# Tuning a minibinder against a bacterial cytoplasmic protein

The starting design is a helical, 92-residue minibinder that sits mostly against the loops of its target, a bacterial cytoplasmic protein (possibly one domain of it).

Target: MAARLSELKRQGGAEVEAHIHCANHRQEMEASNIASCFYCCTSFPAARIDDWVDDGGTAMCPECGIDSVIGDASGFPVSDEAFLRRMHSIWF

Starting design: GIEEFKKSLSPPDQDLFKLILKRLEFSKNEGVYDEFKEAVKSGKADEYVKELVDNKLPFSPPRLDLYEDIEEAYENMKKYTKILLDYLVANQ

The binder's helix 2 lays D15, K18, L19, K22, R23 and F26 across a surface where the target's hydrophobic V53, M60 and I66 mingle with acidic D51, D54 and D67. Further along, binder P58, P61 and P62 meet target F92, W91 and H19, respectively, while binder R63 pairs with target D54 and D67.

Every structure and effect on binding here is a computational prediction, not a measurement. Each mutant is built on and compared with the best design so far, called the reference.

## K18E/R23A

Is K18E/R23A a stronger binder?

Result: No, it is predicted to be weaker. Binder K18 forms a salt bridge with target D51 and a hydrogen bond to the W52 backbone, while binder R23 leans on target I66. Glutamate reverses a charge and alanine removes bulk; either could explain why the mutant has no reliable docking position.

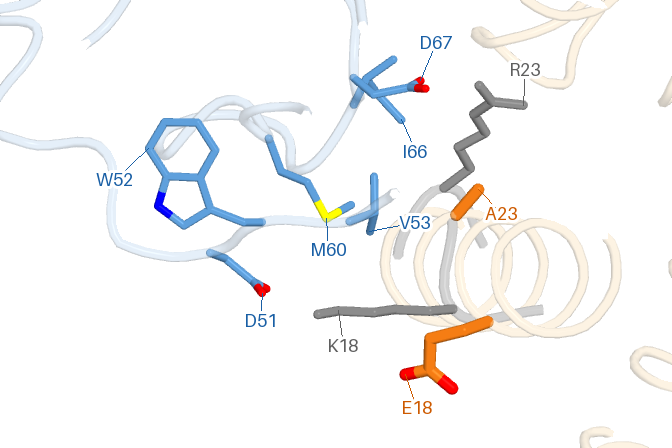
K18E/R23A, with old side chains gray, new ones orange and target residues, including D51, W52 and I66, blue. In every panel, a dashed line is a polar contact in that particular model; the text goes by what most predictions agree on, which may be fewer bonds.

## R23V

Suppose R23V is introduced. What happens to binding?

Result: It is expected to weaken. The mutant cannot be placed with confidence, perhaps because valine is too short to reach target I66 as arginine does.

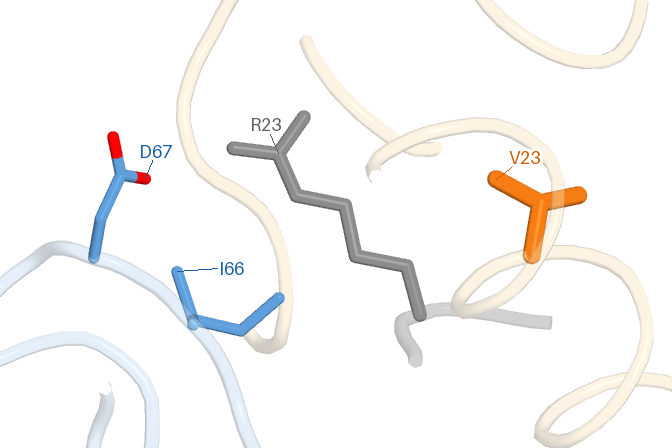
R23V laid onto the reference pose, near target I66 and D67.

## K22D/F26K

Is K22D/F26K likely to strengthen binding?

Result: No, predicted binding weakens. In the reference, binder K22 rests on target M60, and binder F26 covers target E63 and C64. The mutant's placement is uncertain, which could reflect the added acid, the missing ring or both.

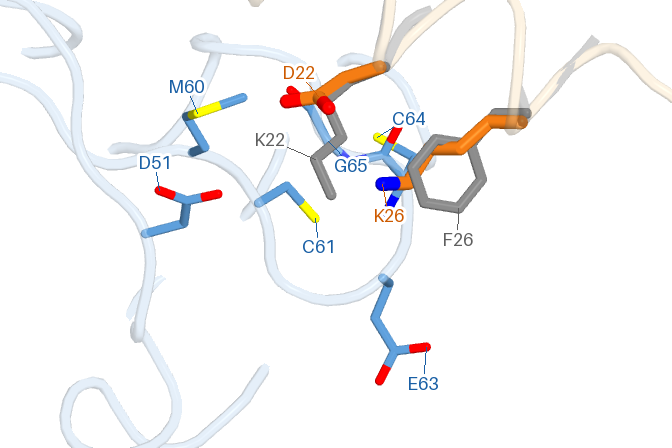
K22D/F26K laid onto the reference pose, near target D51, M60, E63 and C64.

## R63P

Would R63P hurt how the binder sticks?

Result: Yes, it's predicted to hurt. Proline cannot replace arginine's salt bridges to target D54 and D67, and may also distort the binder's helix 5. No convincing complex emerges.

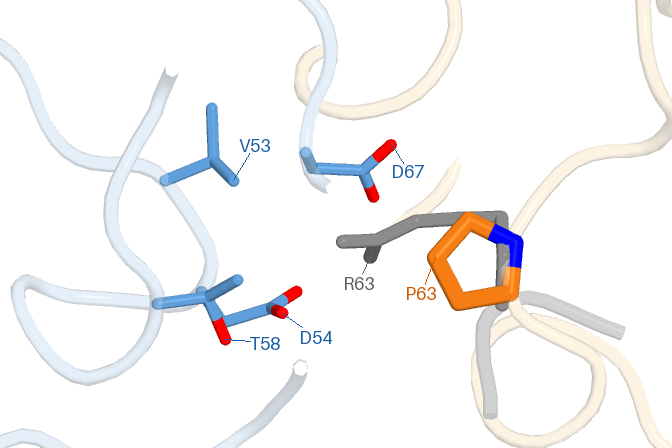
R63P laid onto the reference pose, near target D54 and D67.

## L19H/S60T

Is L19H/S60T a stronger binder?

Result: No, it is modelled as weaker. Binder L19 nestles among target V53, M60 and D67, while binder S60 only grazes target H19. The mutant has no dependable pose. A polar histidine may fit leucine's site poorly, though S60T could share the blame.

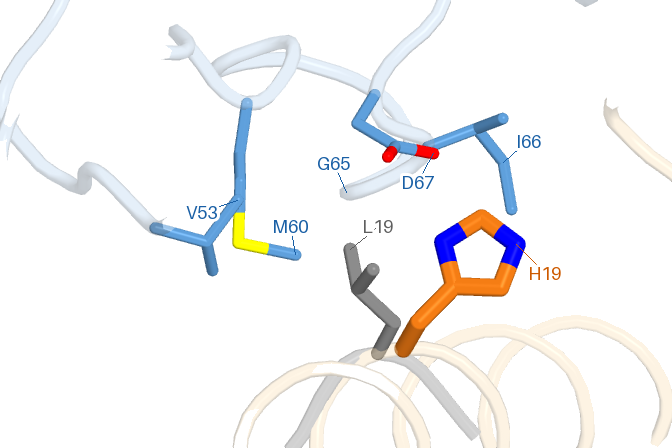
L19H near target V53, M60 and D67.

## D15F/L66K

Suppose the binder carries D15F/L66K. How does binding change?

Result: It weakens in the prediction. Binder D15 touches target V53 and hydrogen-bonds to the D54 backbone, which is also the residue that binder L66 brushes. With no trustworthy pose for the mutant, the cause stays unclear.

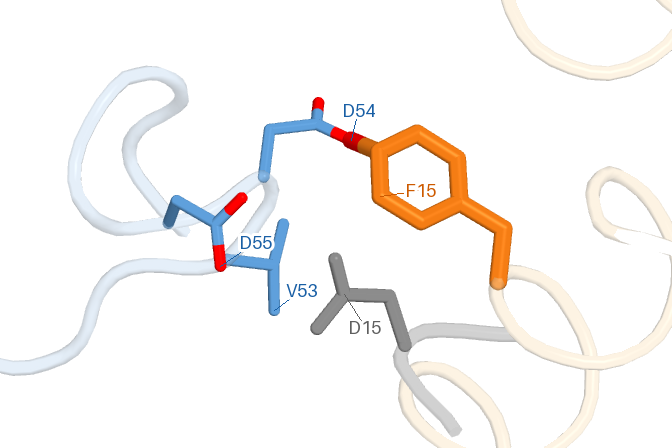
D15F near target V53, D54 and D55.

## F59S

Is F59S likely to strengthen binding?

Result: No, it is predicted to be neutral. Neither side chain at this binder loop position steadily engages the target. Binder K18 and P61 lose contact with target V53 and L5, respectively, at no apparent cost.

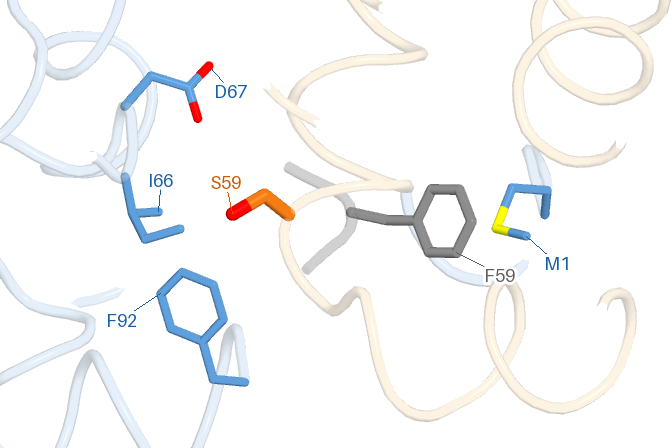
F59S with target M1, I66, D67 and F92.

## D15S/S60Y

Would D15S/S60Y hurt binding?

Result: No, no real effect is expected. Serine keeps aspartate's contacts with target V53 and the D54 backbone, and tyrosine merely skims target F92. Removing a negative charge beside target D54 brings no net gain in this pair.

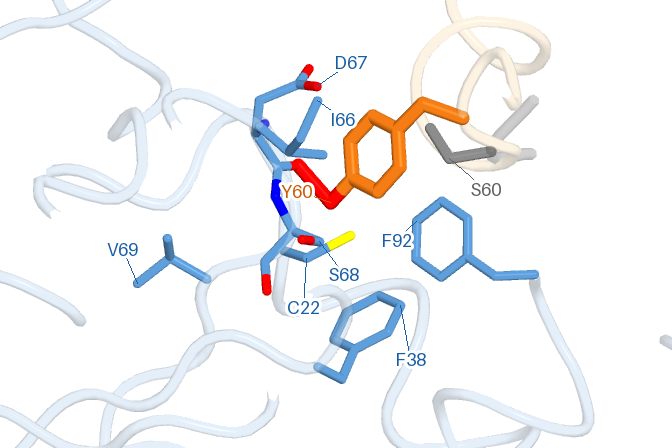
S60Y near target F38, D67 and F92.

## K22I

Is K22I a stronger binder?

Result: No, it is predicted to bind about as well. The side chain trades contact with target M60 for G65, suggesting that lysine's charge is dispensable in this design.

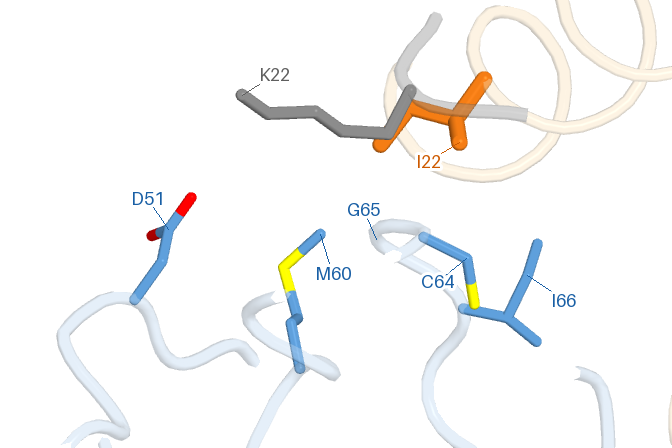
K22I near target D51, M60 and G65.

## L19I

Suppose L19I is introduced. What happens to binding?

Result: It is expected to improve, and this mutant becomes the reference. Isoleucine stays against target V53 and D67 but leaves M60. The binder shifts, its K22 gaining a salt bridge to target D51 and its L57 reaching target Y39 and F92. The benefit may come from a differently branched hydrophobic side chain reseating the interface.

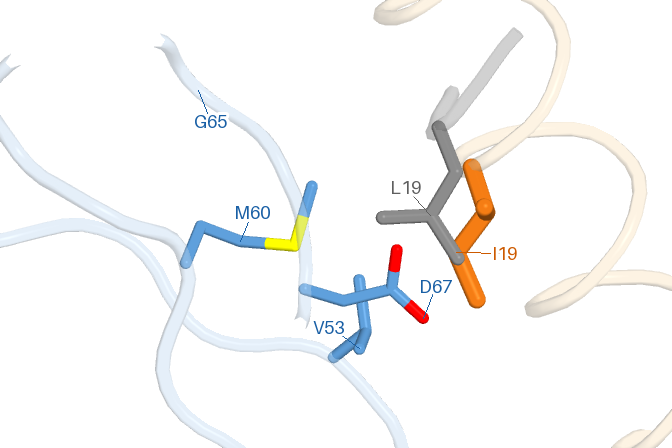
L19I near target V53, M60 and D67.

## K18R/D65E

Is K18R/D65E likely to strengthen binding?

Result: No, the computed effect is neutral. Both mutations conserve charge, and arginine preserves lysine's bonds to target D51 and W52, which may be what matters. Binder position 65 loses its salt bridge to target K9 without a net penalty.

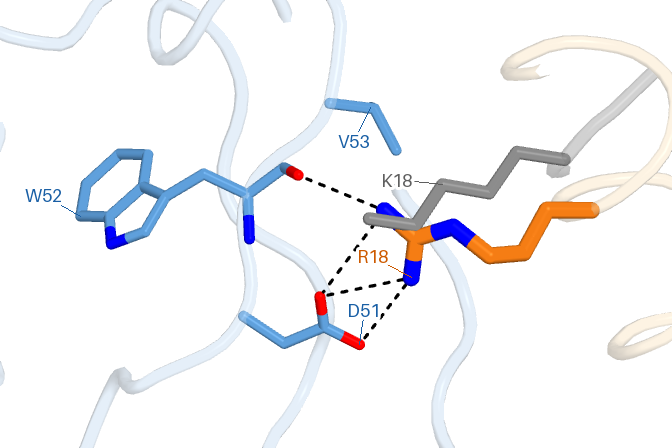
K18R near target D51, W52 and V53.

## R23M/I70L

Would R23M/I70L hurt how the binder sticks?

Result: No, little change is predicted. Methionine gives up the salt bridge that arginine now makes with target D67, but keeps I66 and adds Y39. Reach may therefore count for more than charge. Binder position 70 makes no lasting contact either way.

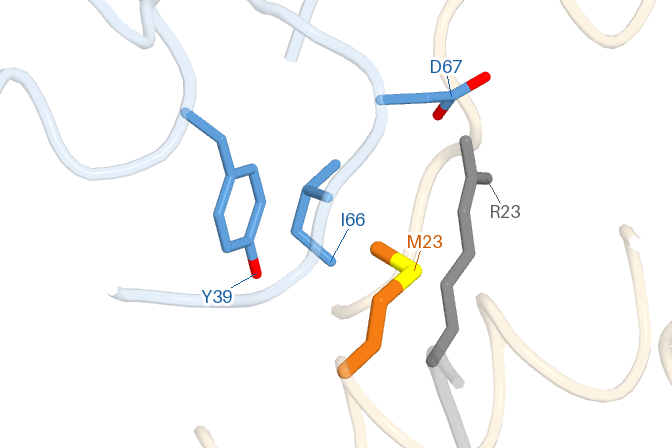
R23M near target Y39, I66 and D67.

## D15R/R63N

Is D15R/R63N a stronger binder?

Result: No, it is predicted to be weaker. Salt bridges to target D54 and D67 pass from binder position 63 to 15, leaving asparagine a hydrogen bond to D67. The pose shifts, and binder I19 leaves target V53. Pairing the same acids from elsewhere appears to be a poor substitute.

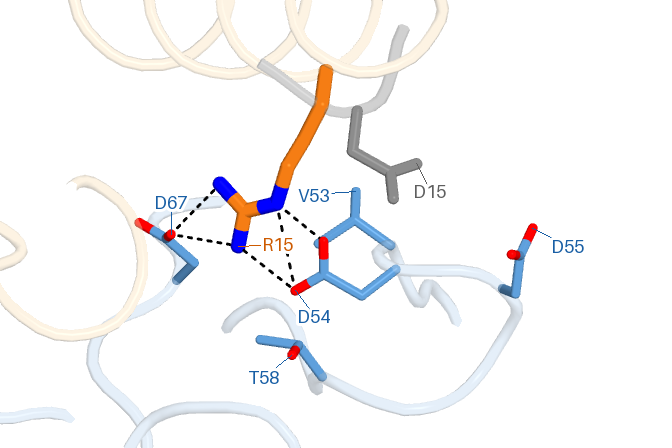
D15R near target V53, D54 and D67.

## D15K/F26D

Suppose the binder carries D15K/F26D. How does binding change?

Result: It is expected to weaken. Lysine pairs with target D67, and binder position 26 swaps ring contact with target C64 for a hydrogen bond to Y39. But the binder moves, losing its K18 bridge to target D51 and contacts with V53. Those losses plausibly outweigh the new polar bonds.

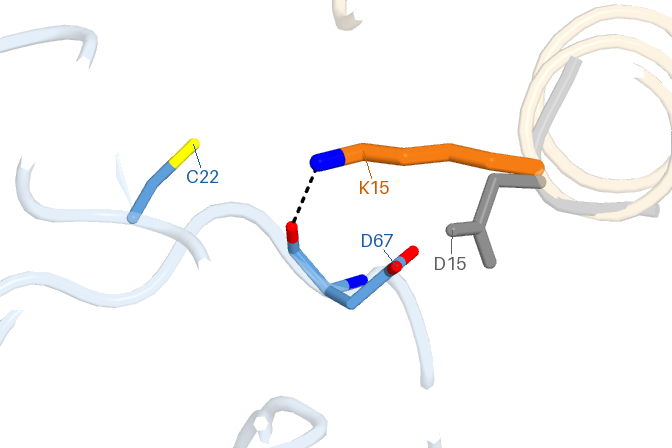
D15K near target C22 and D67, with the old binder laid onto the new pose.

## F59I

Is F59I likely to strengthen binding?

Result: Yes, the predicted gain is large, and F59I joins L19I in the reference. Phenylalanine has no steady partner and isoleucine only brushes target F92, so direct contact doesn't explain it. The loop may instead reposition the binder: its K18 gains target M60, its R23 bonds to the target's C64 backbone and its F26 reaches target E63.

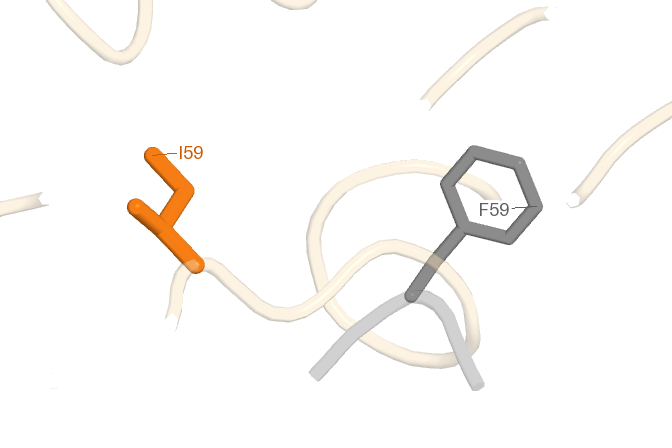
F59I, with the old binder laid onto the new pose and no target residue close enough to draw.

## F26V/L66K

Would F26V/L66K hurt binding?

Result: Yes, it's predicted to hurt. Phenylalanine covers target E63, C64 and G65, whereas valine ends up against Y39 and I66. The new lysine bridges to target D54, but binder K18 and K22 lose their bonds to target W52 and D51, respectively. Losing the ring is a plausible cause, though not isolated here.

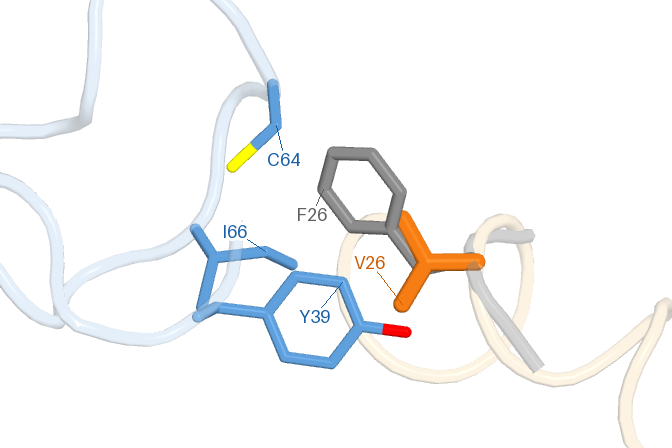
F26V near target Y39, C64 and I66, with the old binder laid onto the new pose.

## L57V/D65E

Is L57V/D65E a stronger binder?

Result: Yes, it is modelled as stronger, and both mutations enter the reference. Neither position has a steady contact beforehand, and afterward only the glutamate grazes target H19. Elsewhere, binder K18 regains target V53 and binder I19 adds target I66. The effect looks indirect and cannot be assigned to either mutation.

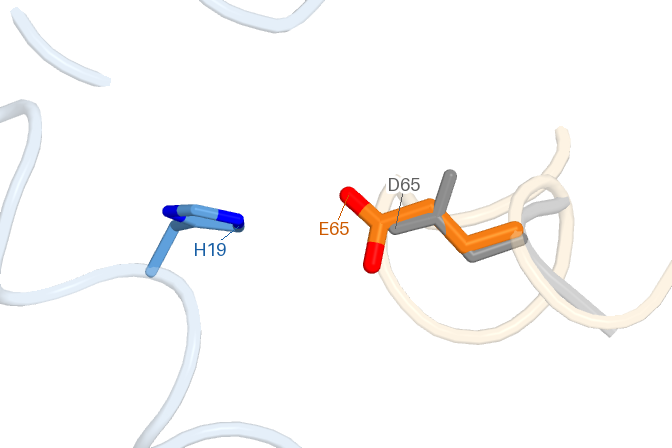
D65E near target H19.

## F26Q/E65F

Suppose F26Q/E65F is introduced. What happens to binding?

Result: It is predicted to weaken sharply. The new phenylalanine nestles among target L8, K9, V16, H19 and W91, but glutamine scarcely reaches the target's P62 to G65 stretch, which the old ring covers. Binder I19 and P58 also lose target I66. The new patch seemingly cannot make up for loosening the old one.

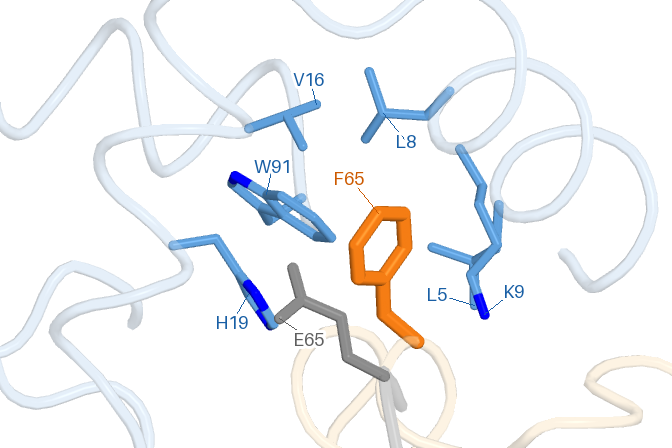
E65F near target L8, K9, V16, H19 and W91, with the old binder laid onto the new pose.

## R23F

Is R23F likely to strengthen binding?

Result: No, it is predicted to be neutral, so the reference stands. Phenylalanine keeps arginine's contact with target I66 and adds Y39, much as methionine does, again suggesting that a large side chain suffices.

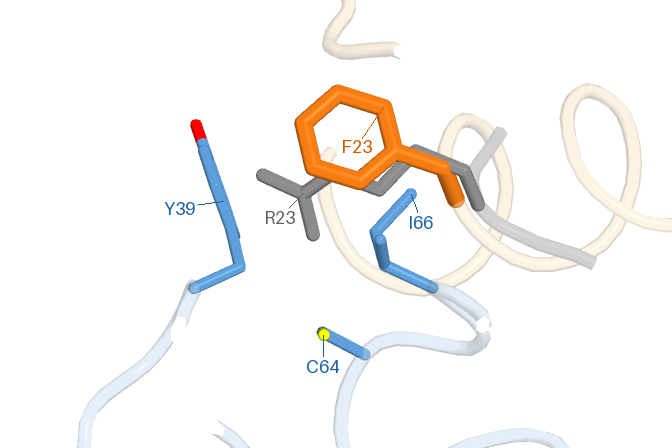
R23F near target Y39, C64 and I66.

## What this target wants from a binder

The best design carries L19I/L57V/F59I/D65E. It has a confidently modelled interface and is predicted to bind far better than the start.

Final design: GIEEFKKSLSPPDQDLFKIILKRLEFSKNEGVYDEFKEAVKSGKADEYVKELVDNKVPISPPRLELYEDIEEAYENMKKYTKILLDYLVANQ

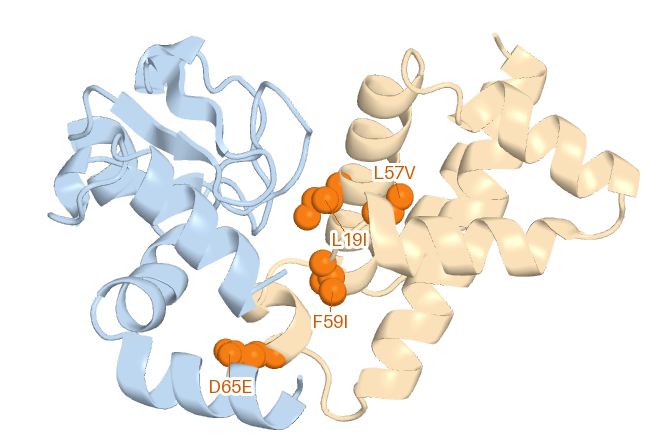
The final complex, with the target pale blue, the binder pale orange and side chains that differ from the start as orange spheres.

The predictions favor hydrophobic contact flanked by well-placed positive charges. Binder K18 and the more replaceable K22 pair with target D51, and binder R63 with target D54 and D67. Isoleucine at binder position 19 fits against target V53 and I66, and position 23 favors a large side chain, charged or not, that reaches the same I66. Binder F26 covers target P62 through G65, while binder P58, P61 and P62, never varied, lie against the target's aromatic residues. At the interface's edge, the predictions favor binder I59, and V57 together with E65, apparently for how they seat the rest.

They disfavor a short side chain at binder position 23 and proline at 63. Every mutant that replaces binder F26, reverses the charge at 18, puts histidine at 19 or enlarges 15 is also predicted to bind worse, although each carries a second mutation. Above all, the predictions argue against buying new contacts at the expense of those helix 2 already makes.